The target, a sterol carrier protein domain-containing protein from Bacillaceae: MNELAERFLEKFTLQGHIFSLIKHADIKVKFYCEQDTATIQIKNGQMSLLNDPEIICSEVKGDIQAIQQLFEGTETLRTLEKKGKLTITAPLRTTLLLESIFFLTKAHKNLAKVM

The starting design, a 65-residue minibinder with three helices: MSPKEEFEEFIEEFVETWSNYIRDVAKKGSPEELALAIEIFTKKYELLMEILKTADEEEYARLLQ

Here is the predicted structure of the unmutated complex.
Amino acid sequence: MNELAERFLEKFTLQGHIFSLIKHADIKVKFYCEQDTATIQIKNGQMSLLNDPEIICSEVKGDIQAIQQLFEGTETLRTLEKKGKLTITAPLRTTLLLESIFFLTKAHKNLAKVM
Amino acid sequence: MSPKEEFEEFIEEFVETWSNYIRDVAKKGSPEELALAIEIFTKKYELLMEILKTADEEEYARLLQ
């Protein structure tokens, strides 16, 4: 799980204008896949992985295929949630930001294919 | 302040954040990236307006938590 999350963070932060989208965010989100977790912090215009397994925060839960599709940009958070493949427990502010981030991740993957 | 009024303030904050992001994409990104940013903003804004139109005070309070 952490390797998937690390690759995702590297790709997303290479978008040179992402700072203004996350500049004022102060959130932590735990992604669950079976017994494996990854916690992403978005704070001070930066995205990073946290190593605290007992942190209480917003949650995204799904099977390995759903989490992999999400981080690799094969499918969006909203679509996976609508299909019942993911469950998100988060305030609206966090949910909207995450949906936007993963929508952009899929969109940029599609742009790379066409170009 | 009522939960509805707090939600309206959240919408204003959302619009300001996305206006800044879209401006940055217009300056630094491609036309394709700009179109995507506008599409995302438009879809999320429409969702927020639908919530504003249909939710009750309890739902506003829950969403703001």
């Amino acid at each position: 799980m952490n390797e998937l999350a690390e690759r995702f963070l590297e790709k997303f932060t290479l978008q040179g204008h992402i700072f203004s989208l996350i500049k004022h965010a102060d959130i932590k989100v735990k992604f669950y896949c079976e017994q494996d977790t990854a916690t992403i912090q978005i704070k001070n215009g930066q995205m990073s992985l946290l190593n605290d397994p007992e942190i209480i925060c917003s949650e995204v839960k799904g099977d390995i295929q759903a989490i992999q599709q999400l981080f690799e940009g094969t499918e969006t958070l909203r679509t996976l949630e609508k299909k019942g493949k993911l469950t998100i427990t988060a305030p609206l502010r966090t949910t909207l930001l995450l949906e936007s981030i993963f929508f952009l991740t899929k969109a940029h993957k599609n742009l790379a294919k066409v170009m | 302040m009522s939960p509805k009024e707090e939600f309206e303030e959240f919408i204003e904050e959302f619009v300001e954040t996305w206006s800044n992001y879209i401006r940055d994409v217009a300056k630094k990104g491609s036309p394709e990236e700009l179109a995507l940013a506008i599409e995302i903003f438009t879809k999320k804004y429409e969702l927020l307006m639908e919530i504003l139109k249909t939710a009750d005070e309890e739902e506003y309070a829950r969403l703001l938590q």

At one end of the site, the target's H17, I18, S20 and L21 meet binder helix 1. At the other, the target's L92, R93 and L96 meet the start of that helix, with help from helices 2 and 3. Binder helix 2 runs along the target from L96 past E99, F103 and L104 to L111.

All structures and effects on binding are computed with a model rather than measured. Each variant makes swaps in the baseline, the best binder so far, and is compared with it. Swaps carry forward only when a variant becomes the new baseline.

One would expect the variant with F7->Q, E33->S, K44->Y and L47->A to bind more weakly than the starting design. In the baseline, binder F7 rests on target L92, binder E33 on target H108, and binder K44 forms a salt bridge with target E99. Tyrosine cannot supply that charge, and glutamine is a poorer partner for leucine. The variant cannot be placed reliably, however, so its new contacts are unknown.

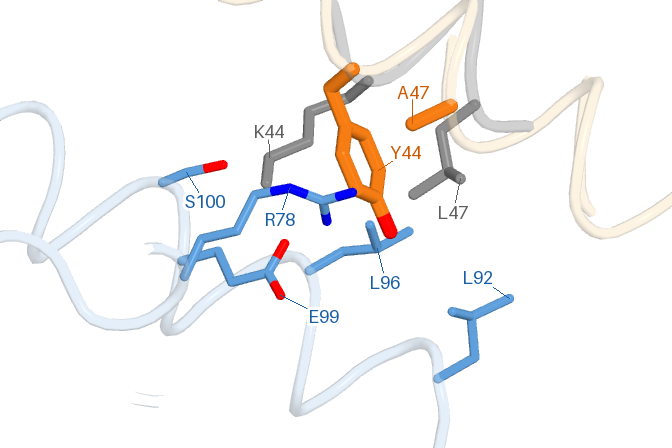
K44->Y and L47->A laid onto the baseline pose near target R78, L96 and E99, with old side chains gray, new ones orange and target residues blue. Each close-up shows one of several predicted models, with close polar atoms joined by dashes; the description keeps to bonds found in a majority of the models.

If the binder takes E13->Q, N20->R, E33->F and L36->W, it is predicted to bind less strongly. Binder E13 gives up the charge that pairs with target R93, while two large rings replace side chains facing target A107, H108 and L111. Lost pairing or crowding could be responsible, but no dependable structure is available to decide.

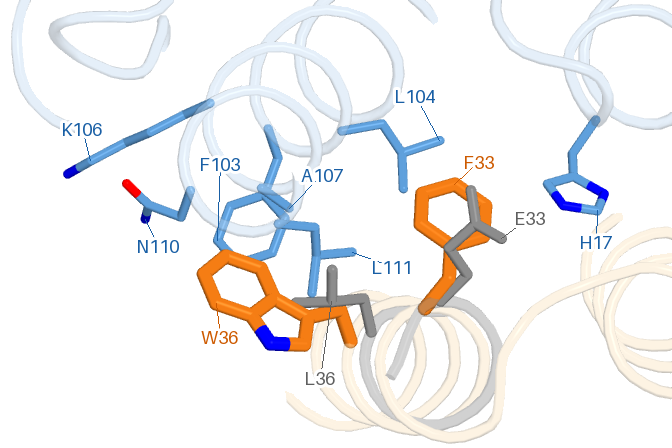
E33->F and L36->W near target H17, F103, A107 and L111.

Carrying E13->V and V25->T, the modelled complex appears less stable than the baseline, and its geometry is uncertain. The partner for target R93 is again removed, and a hydroxyl enters the contact with target H17. Valine also favors helices less than glutamate does, which may add to the cost.

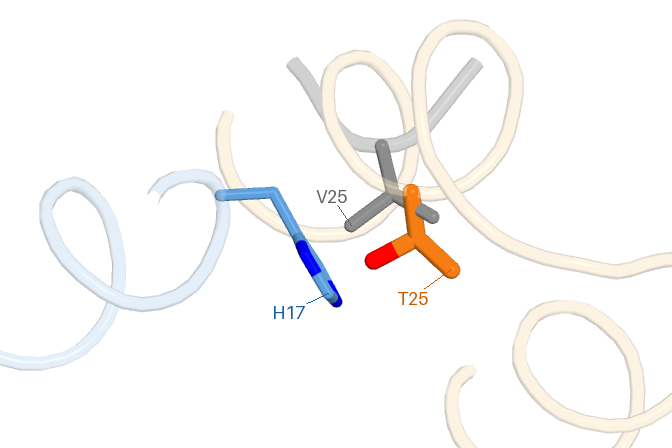
V25->T beside target H17.

With F7->V and Y21->N on the binder, predicted affinity decreases. Binder F7 covers target L92, and binder Y21 spreads across target H17, I18 and L21. The smaller side chains plausibly leave both ends of the site less well covered, though no clear binding arrangement emerges to confirm this.

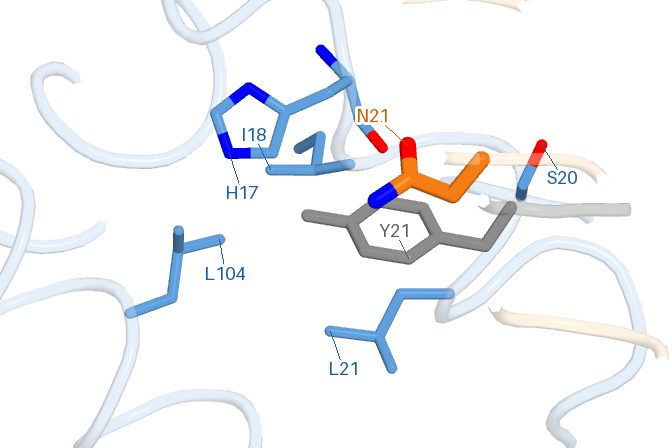
Y21->N among target H17, I18, S20 and L21.

Relative to the baseline, L36->M and L63->P make the computed interaction weaker. Binder L36 lies against target A107 and L111, while binder L63 touches target L92 and shares a backbone hydrogen bond with it. Proline lacks an amide hydrogen and distorts helices, so it may disrupt that bond. The variant's position on the target remains unresolved.

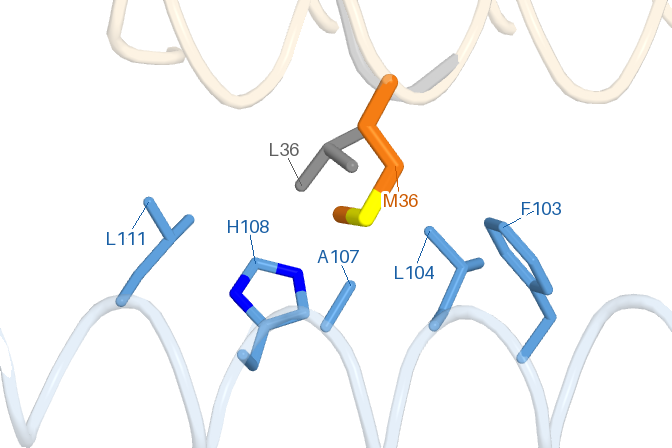
L36->M laid onto the baseline pose near target F103, A107 and L111.

When D24->L, V25->A, L48->M and Q65->N are introduced, predicted binding declines. Leucine cannot make the side-chain hydrogen bond from binder D24 to target S20, alanine offers target H17 less surface, and the side chain against target L96 changes shape. Without a trustworthy structure, these remain possible causes.

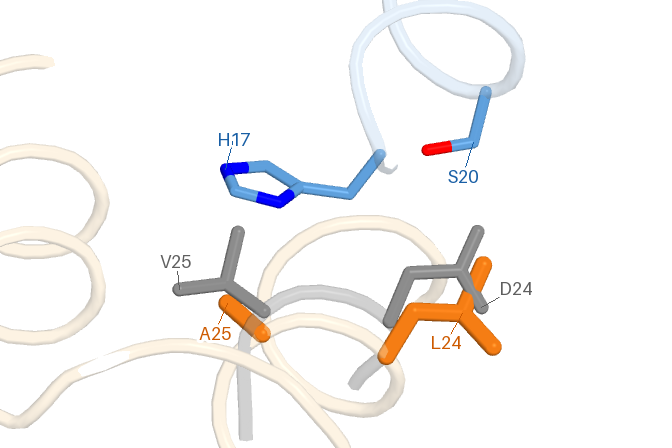
D24->L and V25->A laid onto the baseline pose beside target H17 and S20.

One would expect the variant with D24->E and K44->Q to bind far more tightly, and it becomes the baseline. Binder K44 pairs with target E99 but also brings a positive charge close to target R78. The neutral Q44 avoids that repulsion, still rests on target L96, and hydrogen bonds to the target's E99, S100 and L96 backbone. An amide both donates and accepts hydrogen bonds, which seems to suit this mixed surface.

Binder E24 keeps the bond to target S20, and binder Y21 gains one to target H17. Some contacts go, including the backbone bond between binder L63 and target L92. Position 44 shows the larger change in contacts, but neither swap is tested alone.

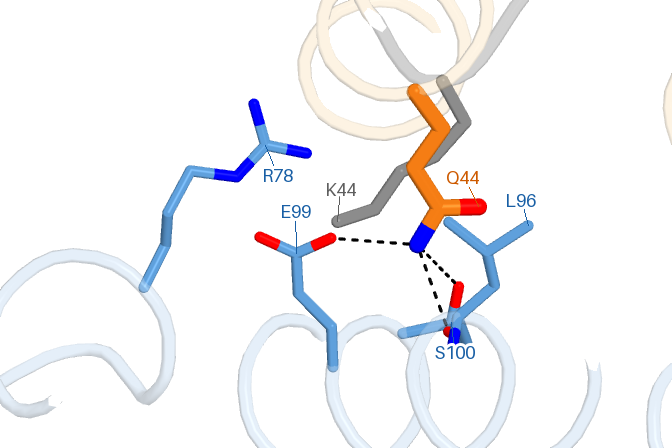
K44->Q among target R78, L96, E99 and S100.

If this binder is edited by E39->D, it is predicted to bind about as strongly, so the baseline stays. Binder E39 leans on target F103, which the shorter aspartate only grazes. That contact apparently contributes little.

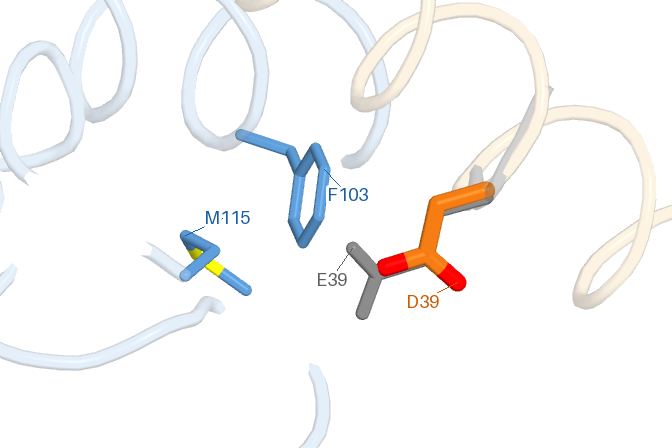
E39->D near target F103 and M115.

Carrying L36->E and I51->V, the modelled complex appears about as stable as the baseline, and neither swap is kept. Binder position 36 retains target A107 but loses F103, and position 51 loses a glancing contact with target L92. Meanwhile, binder F14 reaches target L96. Tolerance of a charge suggests that position 36 lies at the rim of the interface.

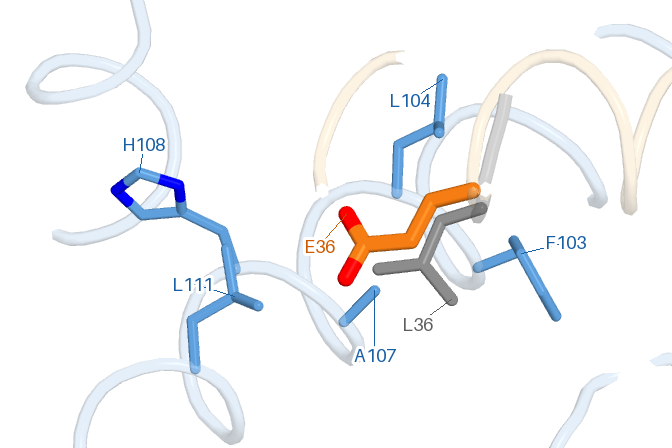
L36->E near target F103, A107 and L111.

With Y21->K and L48->W on the binder, predicted affinity falls sharply, and the complex has no well-defined arrangement. In the baseline, binder Y21 hydrogen bonds to target H17 and lies against target L21 and L104, while binder L48 only brushes target L92 and L96. A charge beside the first pair of leucines, or a bulky ring beside the second, could explain the loss.

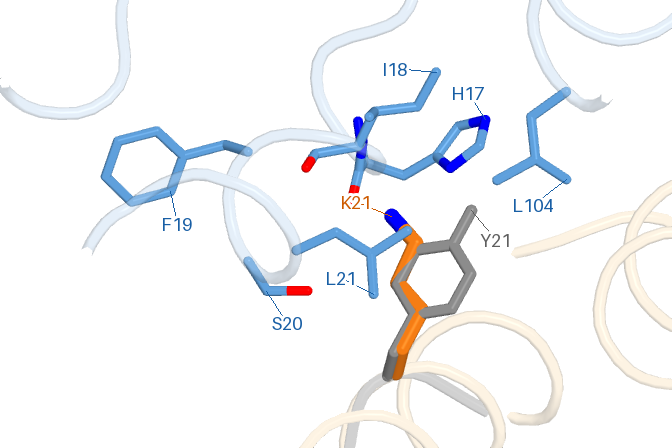
Y21->K laid onto the baseline pose among target H17, L21 and L104.

Relative to the baseline, E13->Q, E24->Y, S30->M and Q44->T make the computed interaction much weaker. The salt bridge to target R93 and the hydrogen bond to target S20 both vanish. Binder T44 still touches target L96 but makes none of glutamine's hydrogen bonds, probably because it is too short. Binder position 30 has no lasting target contact either way. Several polar links go together, so their separate costs are unknown.

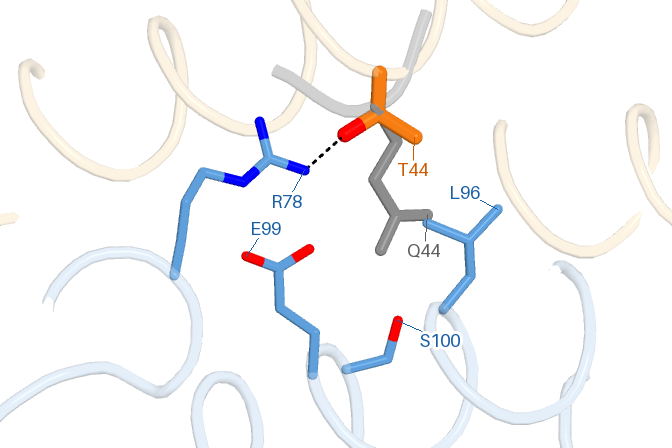
Q44->T among target R78, L96, E99 and S100.

When F10->A is introduced, predicted binding declines steeply. The phenyl ring spans target R93 and L96, whereas alanine reaches only R93. At the far end of the site, binder E24 loses its bond to target S20, while binder V25 regains target H17. This single swap suggests that bulk at position 10 helps seat the whole of helix 1.

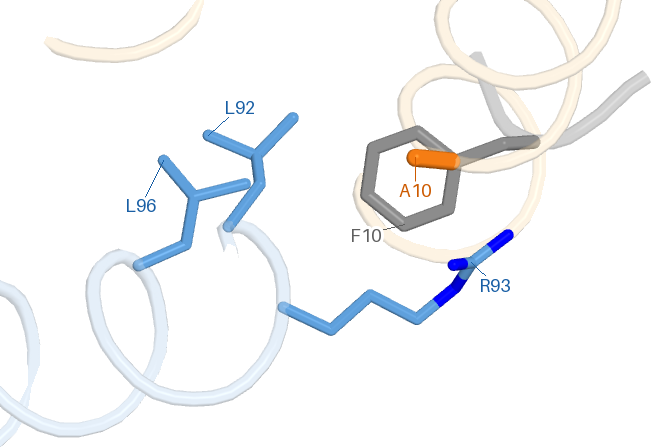
F10->A beside target L92, R93 and L96.

One would expect the E33->Q variant to bind more tightly, and it becomes the baseline, retaining E24 and Q44. Binder E33 lies on target L111, whereas Q33 only skims target Q15, H17 and H108. The gain belongs to this swap, which removes a charge at nearly constant size, but the contacts do not explain it.

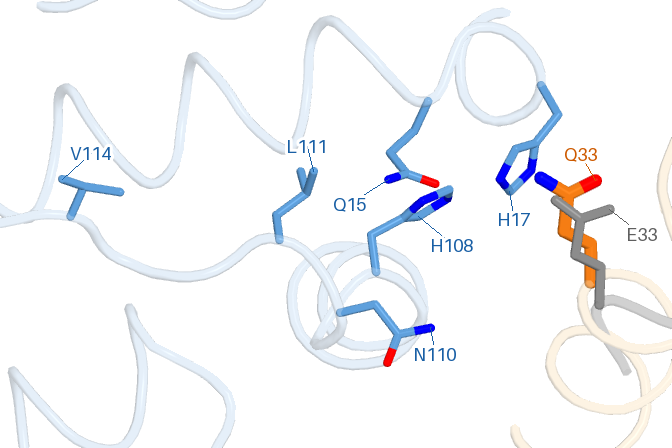
E33->Q near target Q15, H17, H108 and L111.

If the binder takes V25->Q and A37->W, it is predicted to bind far less strongly. Binder V25 and A37 make only light contact with target H17 and L104, respectively. Light contact need not mean spare room, and the larger side chains may obstruct the fit, although the variant cannot be positioned well enough to tell.

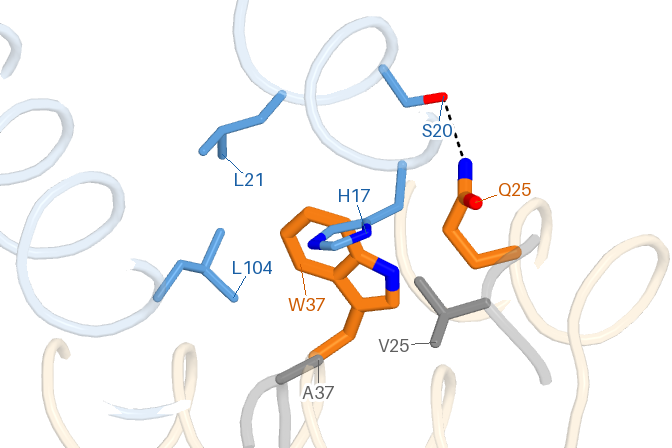
A37->W and V25->Q near target H17, L21 and L104.

Carrying F10->L, T17->L, N20->D and Y21->T, the modelled complex appears more stable, and all four swaps join the baseline. Binder L17 now sits against target L21, which threonine hardly reaches. Binder T21 trades the tyrosine's contacts for a hydrogen bond to the backbone of target L21, and binder D20 just grazes target S20.

Binder E24 also settles against target H17 and I18 and bonds to the backbone of target F19, perhaps using room freed by the ring. Binder L10, like alanine before it, touches target R93 without L96. Losing that contact therefore cannot be the whole story for alanine: leucine may retain enough bulk, or the other swaps may compensate.

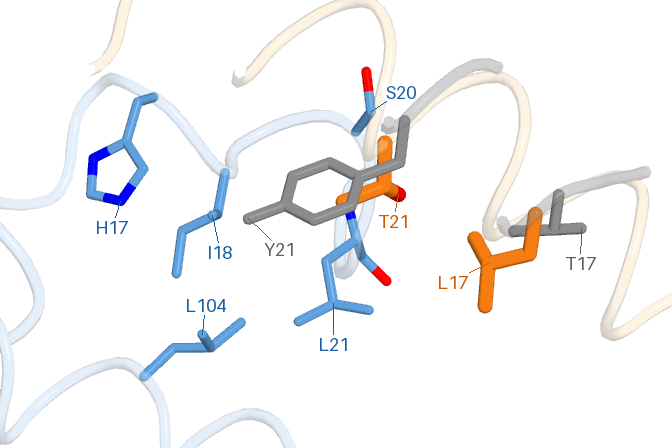
Y21->T and T17->L near target H17, S20, L21 and L104.

With I40->M on the binder, predicted affinity roughly matches the baseline, which keeps I40. Methionine preserves the contacts with target E99, S100 and F103 but drops L104, and binder L63 leaves target L92. A flexible hydrophobic side chain of similar size seems acceptable here.

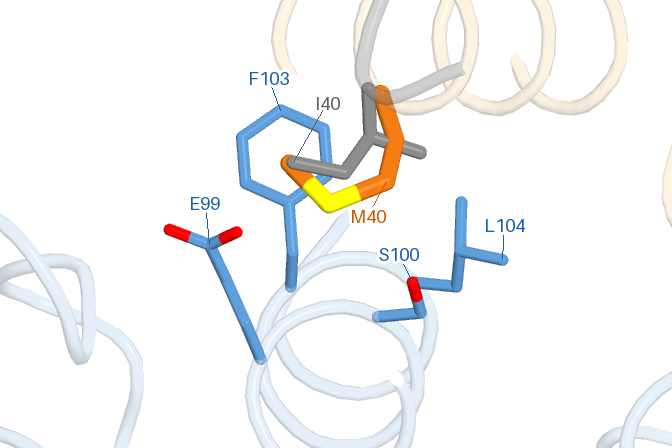
I40->M among target E99, S100, F103 and L104.

Relative to the baseline, T21->M, Q33->H, I40->W and L47->E make the computed interaction much weaker. Binder W40 gains a hydrogen bond to target E99, and binder E47 forms salt bridges with target R78 and K82. However, the binder shifts: its M21 lacks the bond to the target's L21 backbone, and its W18 leaves target L21 and S100. The bulk of W40 may force this movement, and the new bonds evidently do not repay what is lost.

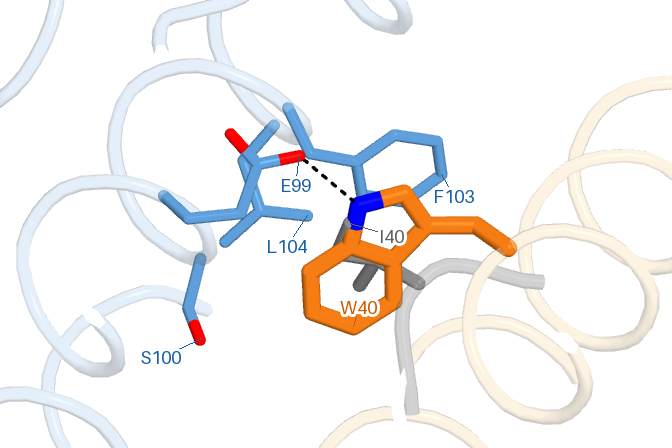
I40->W among target E99, S100, F103 and L104.

When L17->S and K28->S are introduced, predicted binding declines markedly. Serine is too small to preserve either binder L17's contact with target L21 or most of binder K28's contact with target H17. Binder E24 also loses its hold on target H17, I18 and the F19 backbone, suggesting that one or both of these flanking side chains help position it.

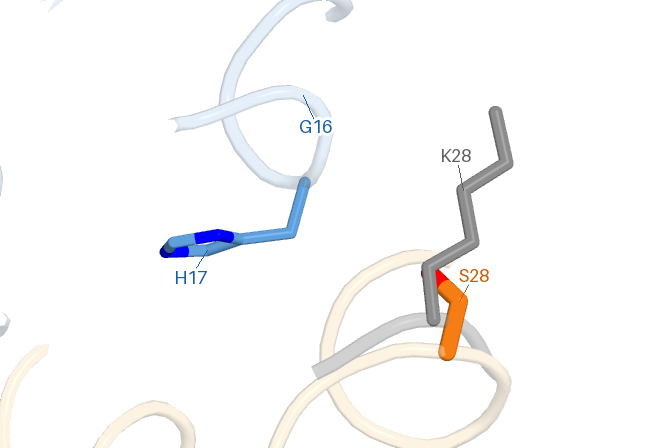
K28->S beside target G16 and H17.

One would expect the variant with G29->L, E32->L, Q44->H and L47->E to bind more weakly. The new leucines reach target H17 and L111, and binder E47 and K43 form salt bridges with target R78 and E99, respectively. Binder H44 keeps hydrogen bonds to target E99 and S100 but lacks the one to the L96 backbone, and binder E24 again loses target H17, I18 and the F19 backbone. These losses may outweigh the added contacts.

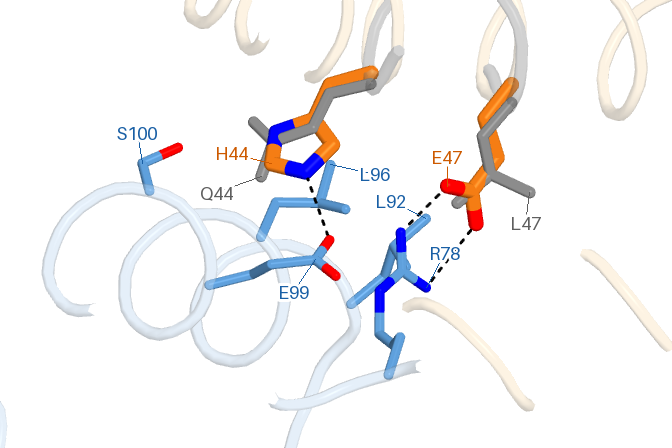
Q44->H and L47->E near target R78, L96, E99 and S100.

The best design overall carries F10->L, T17->L, N20->D, Y21->T, D24->E, E33->Q and K44->Q, and is predicted to bind far more tightly than the start.

Its sequence: MSPKEEFEELIEEFVELWSDTIREVAKKGSPEQLALAIEIFTKQYELLMEILKTADEEEYARLLQ

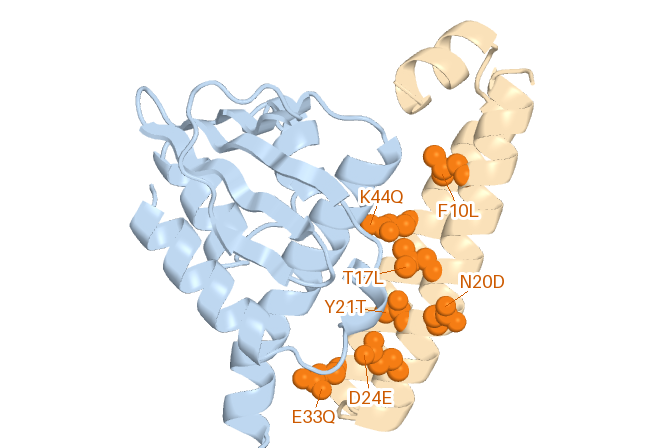
The whole final complex, with the target pale blue, the binder pale orange and side chains that differ from the start as orange spheres.

Against this target, the predictions favor hydrogen bonds that reach its backbone, supported by hydrophobic packing. On binder helix 2, that means glutamine at 44 for target L96, E99 and S100, and isoleucine or methionine at 40 against target F103. Glutamine is preferred to glutamate at binder position 33, while 36 and 39 appear more forgiving.

On binder helix 1, the favored combination is leucine at 17, threonine at 21, glutamate at 24 and lysine at 28, together holding the target's H17 to L21 stretch, with binder W18 bridging target L21 and S100. At the other end, the predictions favor a substantial hydrophobic side chain at binder position 10, and are consistent with keeping binder E13 for target R93 and binder F7 and L63 for target L92.

The clearest thing to avoid is alanine at binder position 10. Tryptophan at 37, 40 or 48, serines at 17 and 28, and glutamate at 47 are also suspect, though each appears only alongside other swaps. Extra salt bridges bring no predicted net gain in variants that give up hydrogen bonds to the target's backbone.